The target was the transcriptional repressor FrmR.

Target sequence: MPHSPADKKRILTRVRRIRGQVDALERALESGDPCLAILQQIAAVRGAANGLMGEMVEIHLKDELVTGETTPDQRAVRMAEVGHLLRSYLK

Starting minibinder sequence: SIHLTRRTRRYVRELRRRVRRVFASGPGDETLRSAFIVGLDFTRRAVDELLAEAGDDPVARAQADETGLILLYAFVEVVPAWMAASAA

Predicted complex (target, then binder):
């Protein structure tokens, strides 16, 4: 969970933008927009999700590993966990 | 996707170089904290640069965000290897 109110606000702004993009995609499908335009909107949603994931990972690393009170051993474990998550996410 | 552009590979190489240079200054908790600061700052700056170039182009913005994730992965991959070497 982001400790900084500013970080939390930025994350929520990203989430709300994704919600708006998904709403727009739904409307485009209902109105019968061209297939290529739909594919571009899907790509934009995926990109926005990647941006959200990246921001959350940066905040997590900052809060737990740079400013937090973790030991070197705890940091190694946390880094491995993040690495596994990102490998799976990026495939 | 796993497929990396030439530009993304250049960013990855530079990130790794900067982080390894910090570790070359010696072992210790302060070195590890410095490596995190360098790696996260580089990643943020790289993404900001790519987003500025992308402007309102949604495909280019998506690529910038994906590059950010790839840089974060490259960063977290380097640190455990250094910690293992330092423990020996």
């Amino acid at each position: 969970m982001p400790h900084s109110p500013a970080d939390k606000k930025r994350i929520l702004t990203r989430v709300r933008r994704i919600r708006g993009q998904v709403d727009a995609l739904e409307r485009a499908l209902e109105s019968g927009d061209p297939c290529l335009a739909i594919l571009q909107q899907i790509a934009a949603v995926r990109g926005a999700a990647n941006g959200l994931m990246g921001e959350m990972v940066e905040i997590h690393l900052k809060d737990e590993l740079v400013t937090g009170e973790t030991t070197p051993d705890q940091r190694a474990v946390r880094m491995a966990e993040v690495g596994h998550l990102l490998r799976s996410y990026l495939k | 996707s796993i497929h990396l552009t030439r530009r993304t590979r250049r960013y990855v190489r530079e990130l790794r170089r900067r982080v390894r240079r910090v570790f070359a200054s010696g072992p210790g908790d302060e070195t590890l904290r410095s490596a995190f600061i360098v790696g996260l700052d580089f990643t943020r700056r790289a993404v900001d640069e790519l987003l500025a170039e992308a402007g309102d182009d949604p495909v280019a913005r998506a690529q910038a965000d994906e590059t950010g994730l790839i840089l974060l992965y490259a960063f977290v991959e380097v640190v455990p290897a250094w910690m293992a070497a330092s423990a020996a």

All structures and outcomes described here were computed, so each verdict reflects a predicted interface and not a measured affinity.

The first candidate carried E66R, in helix 3 of the binder, and its predicted recognition of the target improved over the starting design. The glutamate had only grazed target R46 and N50, whereas the arginine packed against target L90 and hydrogen-bonded to its backbone. Reaching L90 probably outweighed the cost of placing a positive charge near target R46. E66R was retained in the working design, the running best on which each subsequent candidate was built.

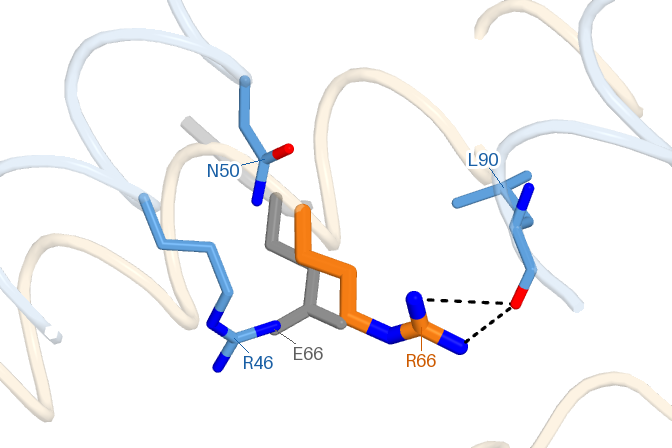
Binder replacement E66R, with the old side chain in gray, the new one in orange and target residues R46, N50 and L90 in blue. Dashes in these pictures mark polar contacts in a single prediction; some don't hold up in repeat predictions, and the text doesn't count them.

What F36T produced, in helix 2, was much tighter predicted binding. The phenylalanine had rested against target L61, L65 and M79; the threonine lay against L65 and V66. Nearby, binder R33 gained a hydrogen bond to the backbone of target V66, binder I37 met the same valine, and binder L40 reached target K62. The bulky ring may have kept helix 2 from settling against this stretch of the target. F36T was carried forward.

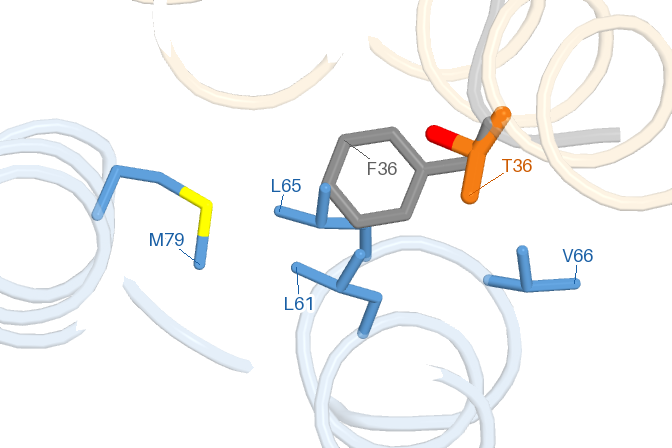
Binder replacement F36T with target L61, L65, V66 and M79.

In terms of modelled binding, the Y73L variant was essentially unchanged. On helix 3, the tyrosine had contacted target G83, L86, R87 and L90, and the leucine kept all but L90. An aliphatic side chain apparently covered this patch about as well as the aromatic ring. The working design kept Y73.

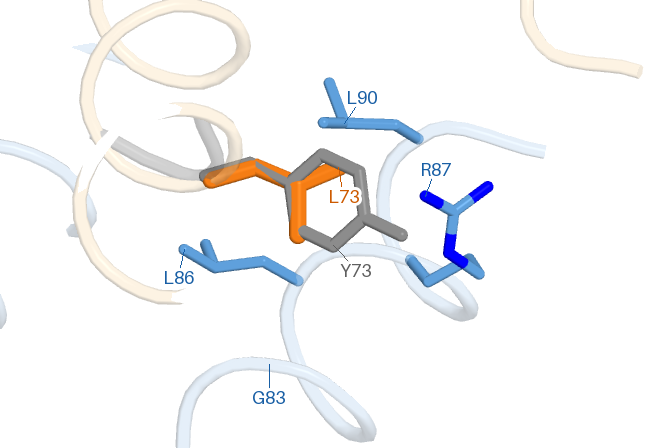
Binder replacement Y73L with target G83, L86, R87 and L90.

According to the prediction, S86Q made binding no different. Neither serine nor glutamine at this position near the end of helix 3 formed a lasting contact with the target, so the longer polar side chain presumably had nothing to engage. The replacement was not kept.

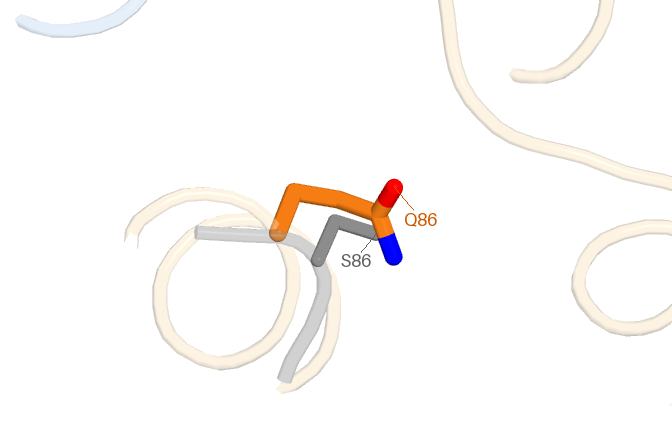
Binder replacement S86Q, with no target residue near enough to be drawn.

When A62H was made in helix 3, predicted recognition of the target deteriorated. The alanine had made only glancing contact with target A43, G47 and N50. The histidine leaned on target R46 and hydrogen-bonded to N50, but binder P58, a turn away, lost its packing against target Q40, A43 and A44. The larger side chain seems to have propped this end of the helix away from the target, costing more than its own contacts returned. Alanine was retained.

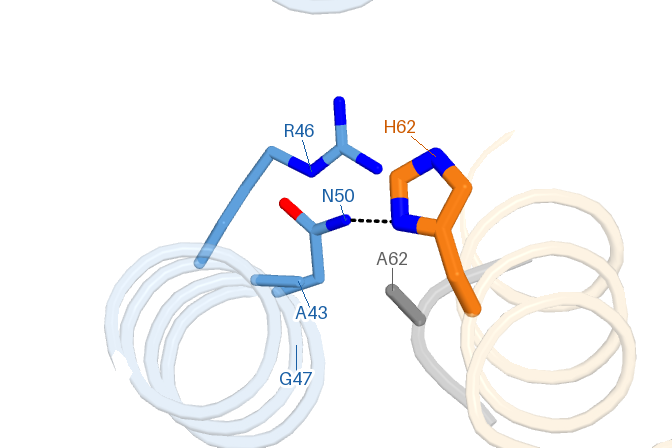
Binder replacement A62H with target A43, R46, G47 and N50.

What L40R produced was far weaker predicted binding. From helix 2, the leucine had nestled against target E58, L61 and K62, while the arginine touched only E58 and formed no salt bridge with it. Binder I37 also lost contact with target V66. Despite its charged surroundings, the site appeared to favor a hydrophobic residue able to lie against target L61 and the aliphatic stems of its neighbors. The working design kept L40.

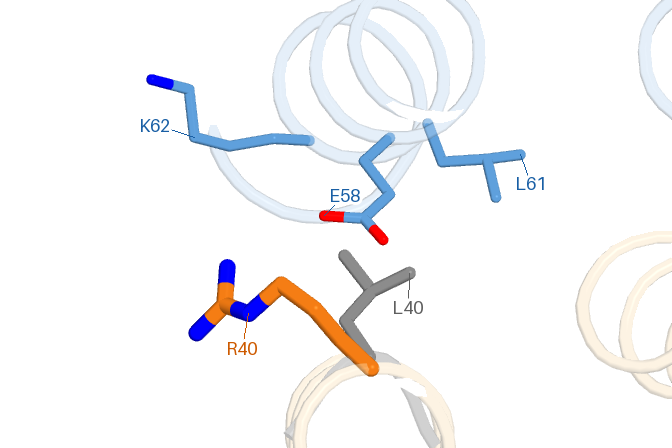
Binder replacement L40R with target E58, L61 and K62.

As for computed binding, the I70V variant was on a par with the working design. Both residues, in helix 3, packed against target L90, which suggested that the extra carbon of isoleucine added little to that contact. I70 stayed in place.

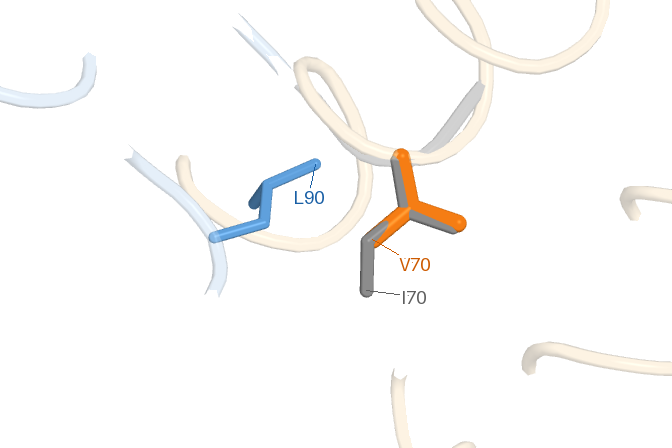
Binder replacement I70V with target L90.

L69G, on this prediction, made binding much weaker. The leucine had extended from helix 3 to sit among target N50, M53, Y89 and L90, whereas the glycine merely brushed L86 and L90. Binder L40 and P58 also lost some packing, and new salt bridges from binder R44 to target E55 and from binder D56 to target R17 did not compensate. Removing the side chain probably left a largely hydrophobic pocket empty, and glycine may also have loosened the helix. The candidate was set aside.

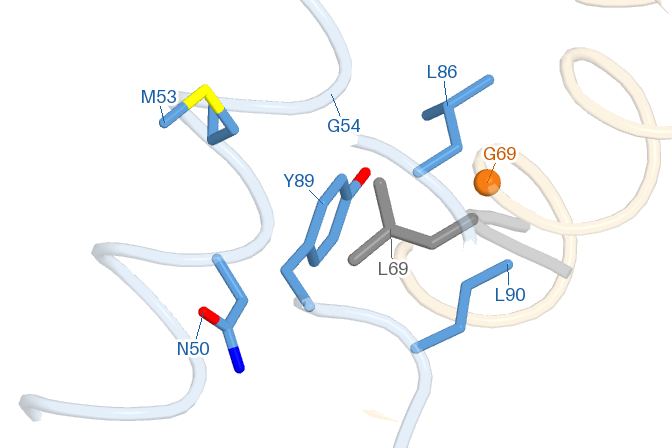
Binder replacement L69G with target N50, M53, G54, L86, Y89 and L90.

With L32V in helix 2, modelled recognition of the target continued about as before. The leucine had lain against target R75, while the shorter valine only skimmed R75 and L65. Elsewhere, binder P80 gained contact with target M79 and binder F75 lost contact with target L65. Close packing at binder position 32 thus seemed dispensable, and the working design was left as it was.

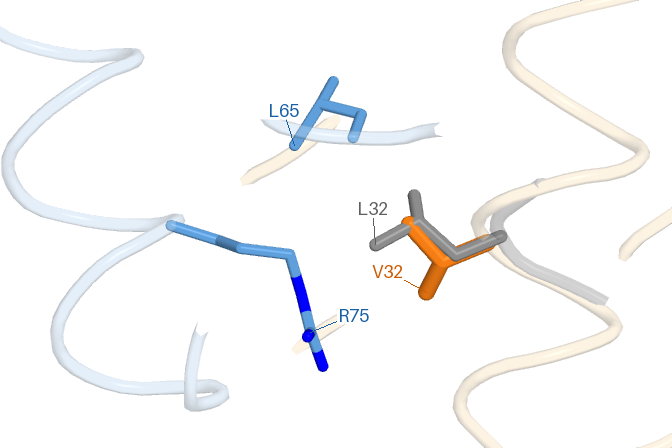
Binder replacement L32V with target L65 and R75.

The result of R33V, also in helix 2, was weaker predicted binding. The arginine had both packed against target V66 and donated a hydrogen bond to its backbone. The valine did neither and scarcely reached target L65. Binder I37 and L40 also lost their contacts with target V66 and L61, respectively, suggesting that the arginine helped tether this part of the helix. R33 was retained.

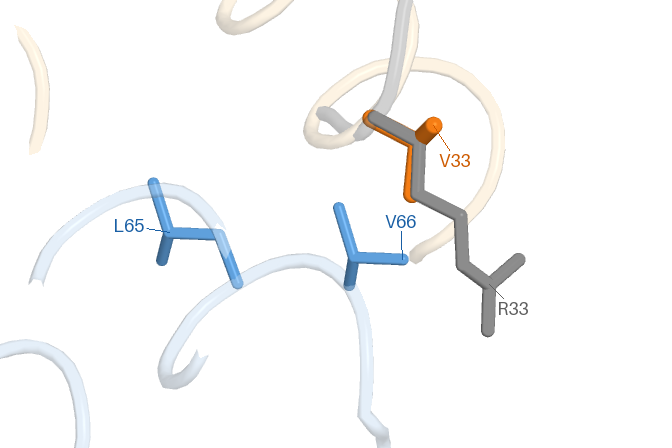
Binder replacement R33V with target L65 and V66.

In its computed binding, the P80Q variant was improved. The proline, in helix 3, had hardly touched target M79; the glutamine packed against it. Binder M83 likewise gained contact with target M79 while leaving target P72. The benefit could have come from better coverage of the methionine, from restoring the backbone hydrogen bond that proline cannot donate within a helix, or from both. P80Q joined the working design.

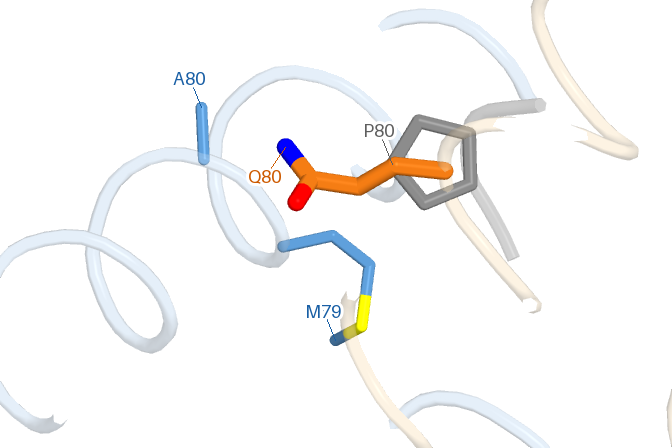
Binder replacement P80Q with target M79 and A80.

By the prediction, D29N made no appreciable difference to binding. The aspartate in helix 2 had formed a salt bridge with target R75, and the asparagine formed a hydrogen bond with the same residue. A neutral polar partner appeared sufficient for this arginine. The working design kept D29.

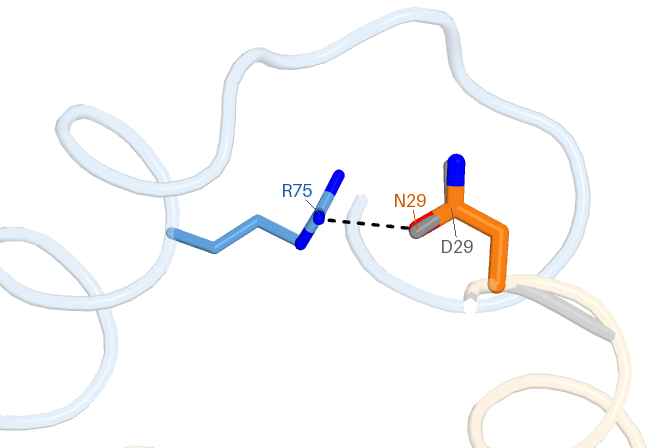
Binder replacement D29N with target R75.

When V79F was introduced in helix 3, expected recognition of the target remained much the same. The phenylalanine preserved the valine's contacts with target L65 and M79 and extended to R75. However, binder V76 came away from target L61 and V82, and binder Q80 from target M79. The ring's added reach may have been offset by poorer packing around it, and the replacement was not adopted.

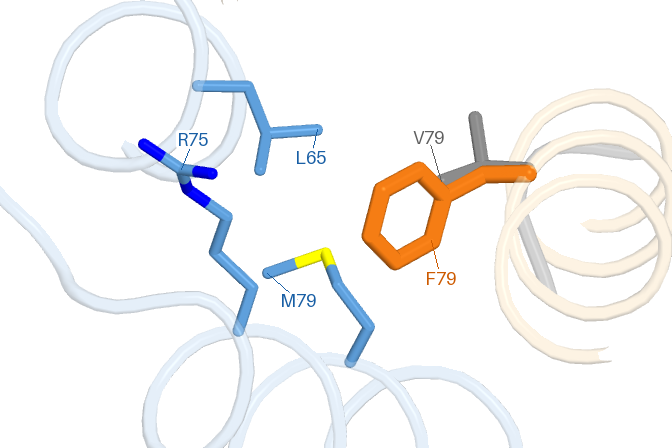
Binder replacement V79F with target L65, R75 and M79.

What R33L yielded in the model was weaker binding. The leucine still packed against target V66 but could not reproduce the arginine's hydrogen bond to the backbone there. Contacts were also lost between binder I37 and target V66, binder L40 and target E58, and binder P58 and target A43. Together with R33V, this implied that hydrophobic contact alone was not enough at this helix 2 position. Arginine again stayed.

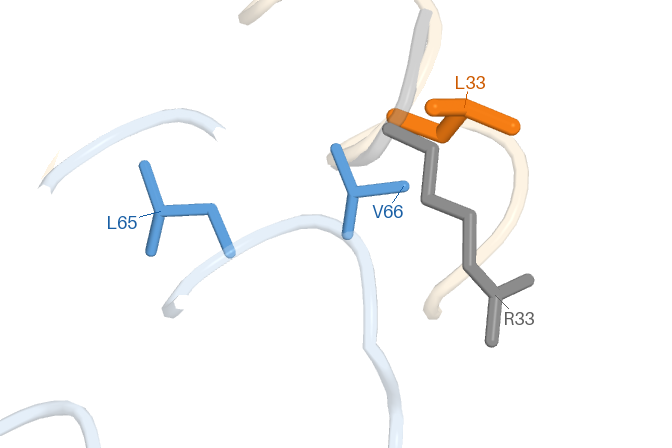
Binder replacement R33L with target L65 and V66.

With respect to predicted binding, the S25R variant was effectively unchanged. This position lay in helix 1, and neither serine nor arginine held a consistent contact with the target. The added charge was probably too remote to matter, and S25 was kept.

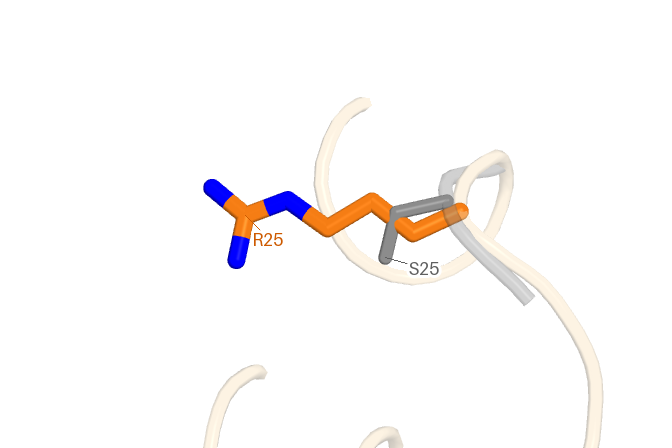
Binder replacement S25R, with no target residue close enough to be shown.

On this prediction, R66Y left binding about the same. Like the arginine, the tyrosine reached from helix 3 to pack against target L90 and hydrogen-bond to its backbone. A hydrogen bond from the backbone of binder A62 to target N50 disappeared without evident cost. The earlier gain from E66R therefore seemed to reflect engagement of L90, and perhaps removal of the glutamate, more than any need for positive charge. R66 was retained.

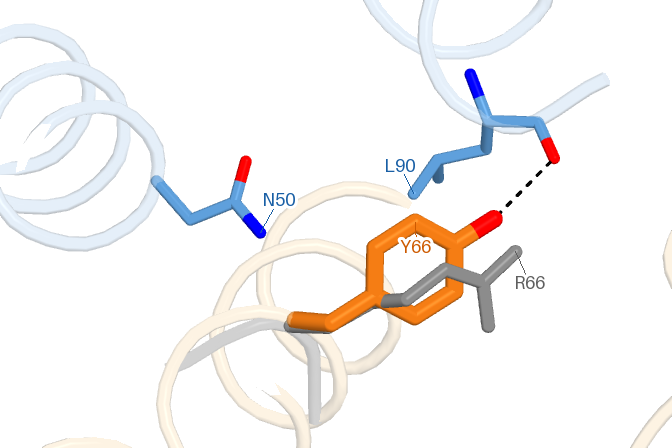
Binder replacement R66Y with target N50 and L90.

The best design overall was F36T+E66R+P80Q. It ranked far above the starting design, and its interface was predicted with confidence.

Final minibinder sequence: SIHLTRRTRRYVRELRRRVRRVFASGPGDETLRSATIVGLDFTRRAVDELLAEAGDDPVARAQADRTGLILLYAFVEVVQAWMAASAA

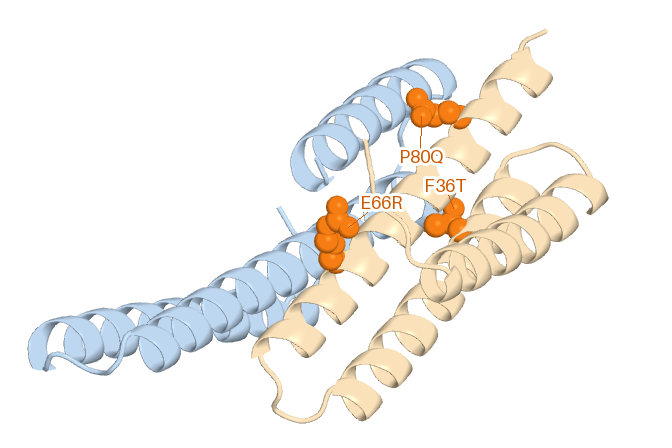
The whole final complex, with the target in pale blue, the binder in pale orange and the side chains that differ from the start as orange spheres.

Taken together, the predictions favored a binder that laid helices 2 and 3 across the helical surface of FrmR, anchored by hydrophobic side chains. The clearest anchors were binder L40, against target E58, L61 and K62, and binder L69, among target N50, M53, G54, Y89 and L90. Binder L72, F75 and V76 added to this hydrophobic face, although they were never varied. Around target L65 and V66, the preferred arrangement was a compact threonine at binder position 36 and a long hydrogen-bond donor, arginine, at 33. On helix 3, the models favored a small residue at 62, a side chain at 66 able to pack on target L90 and bond to its backbone (arginine or tyrosine), and glutamine at 80 beside target M79.

Binder positions 29, 32, 70, 73 and 79 tolerated the alternatives tried, which preserved their polar or hydrophobic character, and the replacements at 25 and 86, away from the interface, brought no benefit. The predictions argued against arginine at binder position 40 and glycine at 69, bulky rings at 36 and 62, purely aliphatic side chains at 33, glutamate at 66 and proline at 80. They generally favored side chains that let their neighbors stay seated on the target over those that gained contacts at their neighbors' expense.